Predicted effects of edits to a minibinder against a DUF5318 family protein

Target, a DUF5318 family protein from an Acidimicrobiaceae bacterium: MGSTDMNSVDRSTGAGETVIEHVLIRHHLLEEVRRGRLSKKEVCDATPELMRVANSMGKASKDICPICGSEGMVHVSFAFGKGLPASGRGVGSPEELQRLTESISDMDLYLVEVCIECRWNHLLRKLSY

Starting binder: NKSFEELSEEEKEKLMSELKSLMSDVLEKYGDELPEDATVEEVEEFVKKKNPIFRLQGKIFLKVARRLFTESEIQQMIKEMLKAAQ

Structure prediction before any mutation:
């Protein structure tokens, strides 16, 4: 080990630092569906607004949908901060993210997964810039 | 893996932390628009009117919280989070 650890920057999230991560909640929701305690209808409830963002600017995920098994999983990102709409700004590319982080101080980014086939949706993480 | 009842104490604590973070995040941004004594139903309706992200956070919170806690316990959690946000 010749050098100290270097911060690596994920191109899709840039220099953002994950401040909230929802892995255990995701796991338990899926387990409850598997056991029949939650219906698929109850978790496949992405809103029409979220579906529109997913279809227009969603980035394909390598993940298979955990509910329907399709390859329709996408990630969508929403930015919040001073100078951005109160309803959030959809972020369609790493390049747009970089421009936003350069111009907006104290920006939060929310990463959401959506299945465009069955409407499974989950908040994966929140990042701060 | 495990149902909620089968979790170790460490796993339950981490799950609780994630759950509280979902709603705390919403209330830190918008809690001043709600009375300190807002009911679970009032908070749910409030969050539904905001934006896709906060609506999603509220939905996830309630789906899990209602399986773990009584309505009274959820009300107390929300009251505490509202106080912290204000």
């Amino acid at each position: 080990m010749g050098s100290t650890d270097m911060n690596s920057v994920d191109r899709s999230t840039g220099a953002g630092e994950t401040v909230i991560e929802h892995v255990l909640i995701r796991h338990h929701l899926l387990e409850e569906v598997r056991r029949g305690r939650l219906s698929k209808k109850e978790v496949c409830d992405a809103t029409p607004e979220l579906m529109r963002v997913a279809n227009s600017m969603g980035k394909a995920s390598k993940d298979i949908c955990p509910i329907c098994g399709s390859e329709g999983m996408v990630h969508v990102s929403f930015a919040f901060g001073k100078g951005l709409p109160a309803s959030g700004r959809g972020v369609g590319s790493p390049e747009e993210l970089q421009r936003l982080t350069e111009s907006i101080s104290d920006m939060d980014l929310y990463l959401v997964e959506v299945c465009i086939e069955c409407r499974w949706n989950h908040l994966l993480r929140k990042l701060s810039y | 893996n495990k149902s909620f009842e089968e979790l170790s104490e460490e796993e339950k604590e981490k799950l609780m932390s994630e759950l509280k973070s979902l709603m705390s995040d919403v209330l830190e941004k918008y809690g001043d628009e709600l009375p300190e004594d807002a009911t679970v139903e009032e908070v749910e309706e409030f969050v539904k009117k905001k934006n896709p992200i906060f609506r999603l956070q509220g939905k996830i919170f309630l789906k899990v919280a209602r399986r773990l806690f009584t309505e009274s316990e959820i009300q107390q959690m929300i009251k505490e989070m509202l106080k912290a946000a204000q």

All structures and effects on binding here are computed, so they are presumably sensible estimates, but none is a measurement.

1. With the starting binder as the template, the design to be edited, what does Phe4Leu/Asn51Ala/Arg67Tyr do? Result: The variant is a poorer predicted binder. Tyr67 keeps the arginine's contacts with target Arg37 and Leu38 but lacks its salt bridge to Glu32. Ala51 still meets target Ser87 but loses Phe80, while binder residue 4 only grazes target His28 either way. No single edit can be blamed.

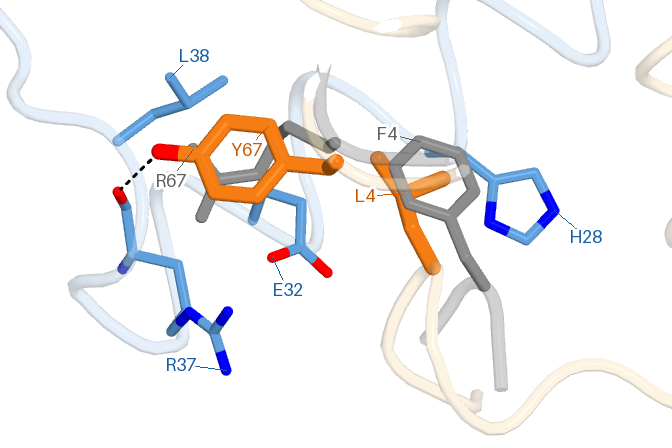
Arg67Tyr and Phe4Leu, with old side chains in gray, new ones in orange, and target His28, Glu32, Arg37 and Leu38 in blue. Only one of the repeated predictions is pictured each time, with dashes for its possible hydrogen bonds; only those that persist from model to model count as bonds in the text.

2. How does Lys20Gly/Gln57Leu/Arg67Ile fare? Result: It is predicted to boost binding and becomes the template. In binder helix 4, Leu57 keeps the contact with target Leu123 and adds Tyr110, a hydrophobic pairing that plausibly suits leucine better than polar glutamine. Ile67 rests against target Glu32 and Leu38 without the old salt bridge, which therefore seems dispensable. Binder residue 20 has no lasting contact before or after.

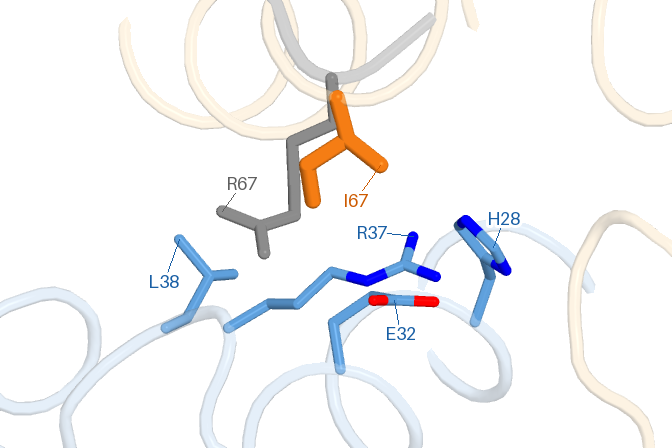
Arg67Ile beside target His28, Glu32, Arg37 and Leu38.

3. What follows from Ser3Lys/Lys14Gln/Ser17Phe? Result: Predicted binding is about the same, and the template stays. Phe17 leans on target Ile20, which serine only brushed, but binder Glu18 loses that same partner, perhaps an even trade. Gln14 touches target Leu24 as lysine did, and Lys3 hardly reaches the target.

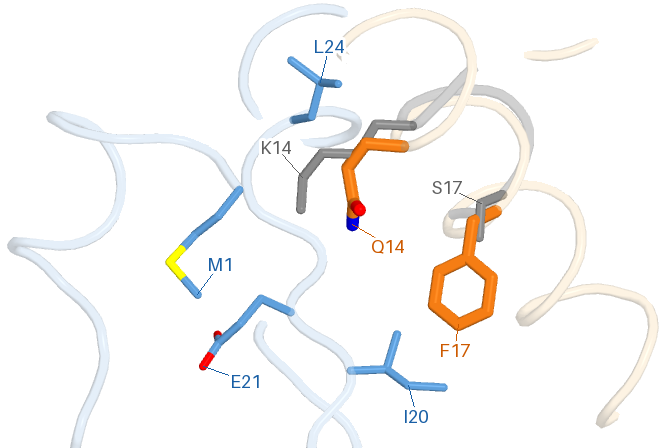
Lys14Gln and Ser17Phe with target Met1, Ile20, Glu21 and Leu24.

4. What is the effect of Ser3Lys/Leu68Phe? Result: The prediction hardly moves, so neither edit is kept. Phe68 settles against target His28, which leucine scarcely reached. Lys3 forms a salt bridge with target Glu32 but sits near positively charged Arg37, and binder Leu15 loses target Leu24 and Ile25. The gains and losses may cancel.

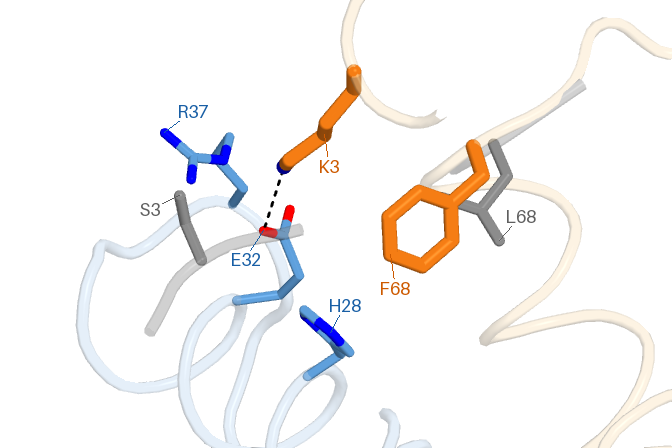
Ser3Lys and Leu68Phe near target His28, Glu32 and Arg37, with the old binder laid onto the new pose.

5. How does Ala38Pro/Lys63Gln compare with the template? Result: It is a comparable predicted binder and is not adopted. Gln63 keeps the hydrogen bond to the backbone of target Glu42 but gives up the Asp45 salt bridge and the Leu29 contact, suggesting that a charge is optional here. Binder loop residue 38 has no stable partner in either form.

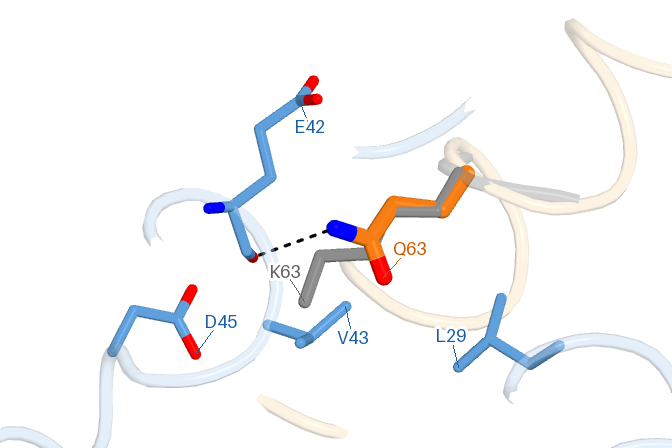
Lys63Gln with target Leu29, Glu42, Val43 and Asp45.

6. What happens with Lys63Gln/Leu68Phe? Result: This variant is a better predicted binder and takes over as the template. Gln63 again loses the salt bridge, but keeps both the backbone bond to target Glu42 and the contact with Leu29. Phe68 gains packing against target His28, and binder Glu18 gains a hydrogen bond to target His22. Each edit earlier appeared in a neutral variant, so the benefit may depend on their combination.

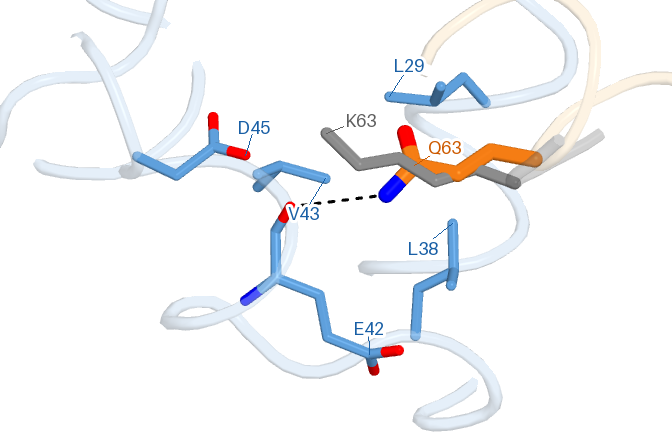
Lys63Gln among target Leu29, Leu38, Glu42, Val43 and Asp45.

7. What does Ser17Ile/Glu18Pro do in binder helix 2? Result: Predicted binding is essentially unchanged, and the template stands. Pro18 still lies against target His22 and Ile25 but loses glutamate's hydrogen bonds to both, while residue 17 of the binder remains without a steady contact. Proline often disturbs helices, and the contacts do not explain why it is tolerated here.

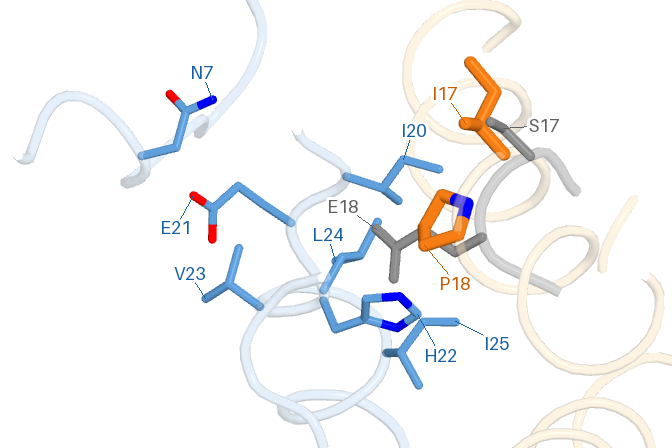
Glu18Pro and Ser17Ile near target Asn7 and Ile20 through Ile25.

8. How does Glu18Asn/Leu57Phe turn out? Result: The pair is predicted to diminish binding and is dropped. Asn18 exchanges hydrogen bonds with target His22 and Ile25 for one to the Glu21 backbone. Phe57 meets target Tyr110 and Leu123 as leucine did, but binder Ile53 and Ile60 lose their respective contacts with those residues. The larger ring may crowd its neighbours.

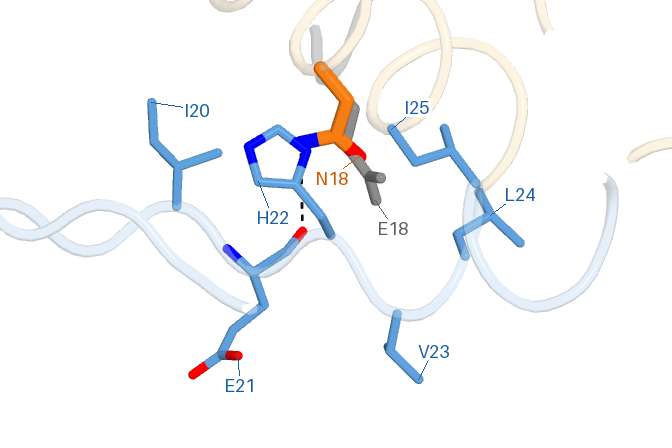
Glu18Asn alongside target Ile20 through Ile25.

9. What comes of Glu18Tyr/Ile67Phe? Result: A poorer predicted binder emerges, leaving the template in place. Tyr18 keeps a hydrogen bond to target His22 and reaches Thr18 and Glu21, but loses the bond to the Ile25 backbone. Phe67 trades target His28 for Arg37 and Leu38. The binder shifts, possibly to accommodate the rings, and its Asp25 loses a hydrogen bond to target Tyr110.

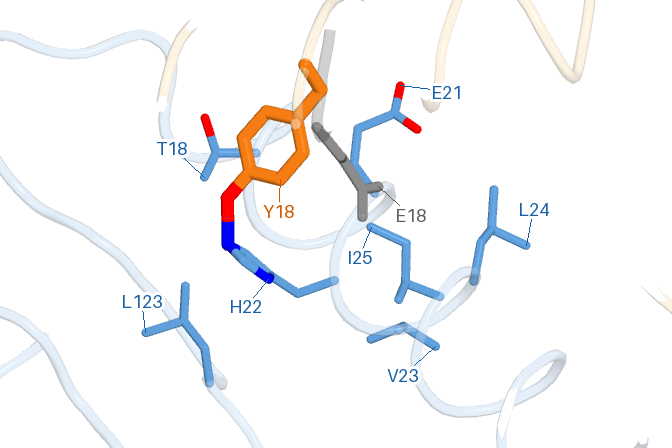
Glu18Tyr with target Thr18, Glu21 through Ile25, and Leu123.

10. Where does Lys14Gln/Ser72Glu/Leu82Lys leave the design? Result: Expected binding stays level, and the edits are not carried forward. Gln14 preserves the contact with target Leu24, which presumably needs no charge. Binder positions 72 and 82, in helix 5, have no regular contact with the target before or after.

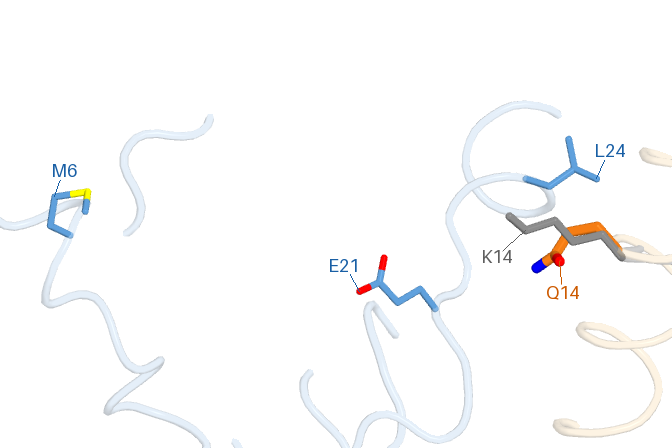
Lys14Gln beside target Met6, Glu21 and Leu24.

11. What is the outcome of Leu19Met/Phe68Leu? Result: These edits are predicted to diminish binding and are set aside. Leu68 loses the ring's contact with target His28, while Met19 adds only a glancing touch on target Ile25. Binder Gln63 also parts from target Leu29. This suggests that Phe68 is useful in this template, though its effect is not isolated.

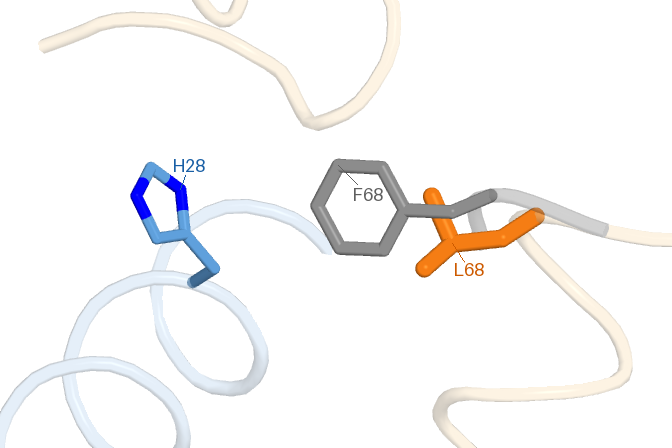
Phe68Leu next to target His28.

12. How does the design respond to Glu10Pro/Leu56Arg? Result: It becomes a poorer predicted binder, so the template is retained. Leu56 nestles against target Val112, Asn121 and His122. Arginine keeps only Asn121, adding a hydrogen bond to its backbone and a salt bridge to target Asp45. These polar gains may not repay the lost hydrophobic packing, although Pro10, which lacks a steady contact, could also disturb its own helix.

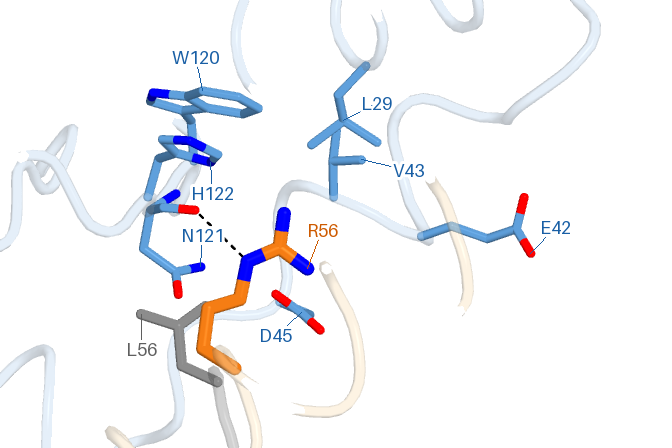
Leu56Arg amid target Leu29, Glu42, Val43, Asp45, Trp120, Asn121 and His122.

13. What does Asp25His/Lys59Arg bring? Result: It is predicted to diminish binding and is discarded. His25 hydrogen-bonds to target Asp108 and Lys126, but aspartate's salt bridge to Lys126 and bond to Tyr110 are gone. Arg59 keeps the salt bridge with target Asp45 and adds bonds to the Val43 and Asn121 backbones. Losing the binder's negative charge opposite target Lys126 is a plausible cause.

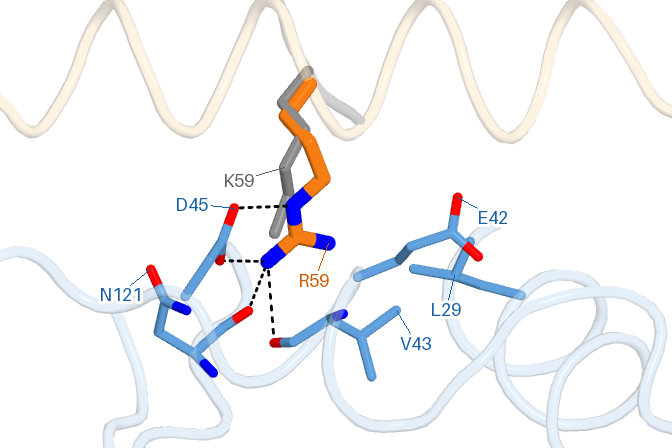
Lys59Arg with target Leu29, Glu42, Val43, Asp45 and Asn121.

14. How does Phe54Met/Arg55Gln/Phe68His perform? Result: The variant is a poorer predicted binder, and the template holds. Met54 retains target Phe80 and adds Tyr110, but Gln55 nearly loses arginine's contact with target Thr47. His68 replaces packing against target His28 with a hydrogen bond. Reduced packing at either of the last two sites could be responsible.

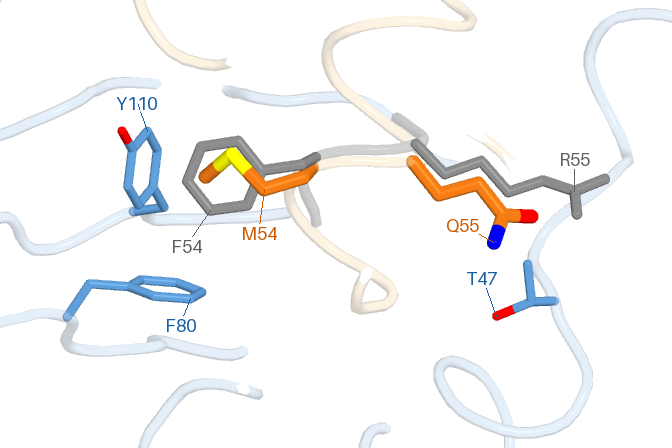
Phe54Met and Arg55Gln near target Thr47, Phe80 and Tyr110.

15. What is expected of Asn51Phe/Phe54Thr? Result: There is no clear change in predicted binding, and the template continues. Phe51 keeps target Ser87 and adds Ala86, while the smaller Thr54 no longer reaches target Phe80. Either the new contact offsets the lost one, or neither matters much.

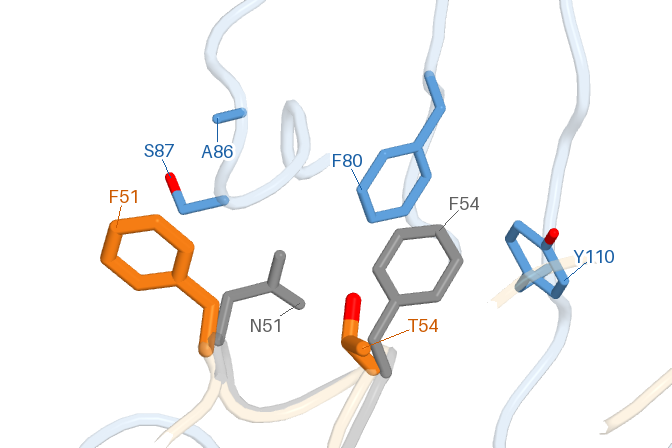
Asn51Phe and Phe54Thr with target Phe80, Ala86, Ser87 and Tyr110.

16. How does Glu11Tyr/Glu18Ile/Leu56Ile affect the design? Result: Together they are predicted to diminish binding, so none is kept. Tyr11 gains contacts with target Leu24 and His28, but Ile18 cannot make glutamate's hydrogen bonds. Ile56 holds target Val112 while losing Asn121 and His22. Isoleucine branches closer to the backbone than leucine, so shape may matter there as well as hydrophobicity.

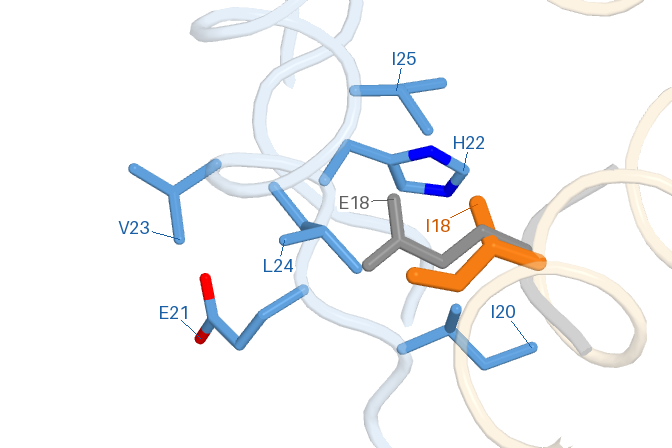
Glu18Ile beside target Ile20 through Ile25.

17. What about Glu18Val/Lys29Trp? Result: This is a poorer predicted binder and does not replace the template. Val18 touches target His22 and Ile25 without the former hydrogen bonds. Trp29 lies against target Phe80 and Gly81, whereas lysine only skimmed Ala86. Since Pro18 lost the same bonds at no evident cost, the contacts leave the decline unexplained.

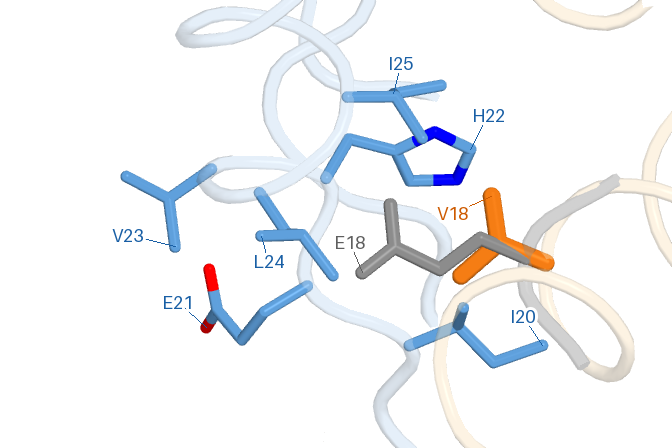
Glu18Val with target Ile20 through Ile25.

18. How does Glu11Leu/Glu18Val/Phe68His fare? Result: The combination is predicted to diminish binding and is not adopted. Leu11, like glutamate, hardly meets target Leu24. Val18 loses its hydrogen bonds and leaves target His22 for Glu21, while His68 again swaps packing on target His28 for a hydrogen bond. Binder Asp25 also loses its bond to target Tyr110, so the cost may be spread over several sites.

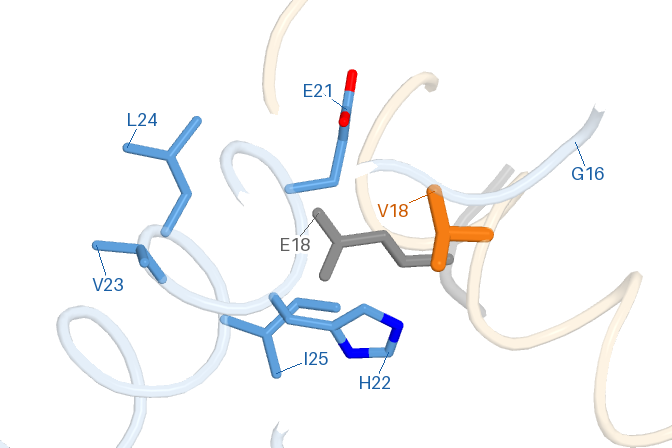
Glu18Val near target Gly16 and Glu21 through Ile25.

The best design is variant 6, which carries Lys20Gly/Gln57Leu/Lys63Gln/Arg67Ile/Leu68Phe. It is a far better predicted binder than the start, and its interface is modelled with confidence.

Final binder: NKSFEELSEEEKEKLMSELGSLMSDVLEKYGDELPEDATVEEVEEFVKKKNPIFRLLGKIFLQVARIFFTESEIQQMIKEMLKAAQ

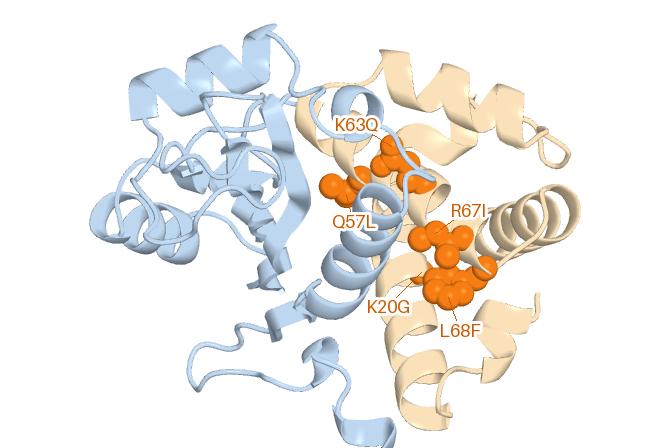
The final complex, with the target in pale blue, the binder in pale orange and side chains that differ from the start as orange spheres.

Against this target, the predictions favor a largely hydrophobic face on binder helix 4. Binder Ile53, Leu56, Leu57 and Ile60 cover target Phe78, Phe80, Tyr110, Val112, His122 and Leu123, while binder Val64, Ile67 and Phe68 meet the target helix bearing Ile25, His28, Leu29 and Glu32. Polar groups border this face: binder Asp25 pairs with target Lys126 and Tyr110, binder Lys59 with target Asp45, binder Gln63 with the target Glu42 backbone, and binder Glu18 with target His22 and the Ile25 backbone.

In the binder, the predictions disfavor arginine or isoleucine at 56, aromatic rings at 57 or 67, leucine or histidine in place of Phe68, histidine at 25, and every tested replacement of Glu18 except proline. Positions 3, 14 and 17 appear more forgiving. Because every variant combines edits, these preferences are inferences, but overall they favor preserving close hydrophobic packing over trading it for extra hydrogen bonds or salt bridges.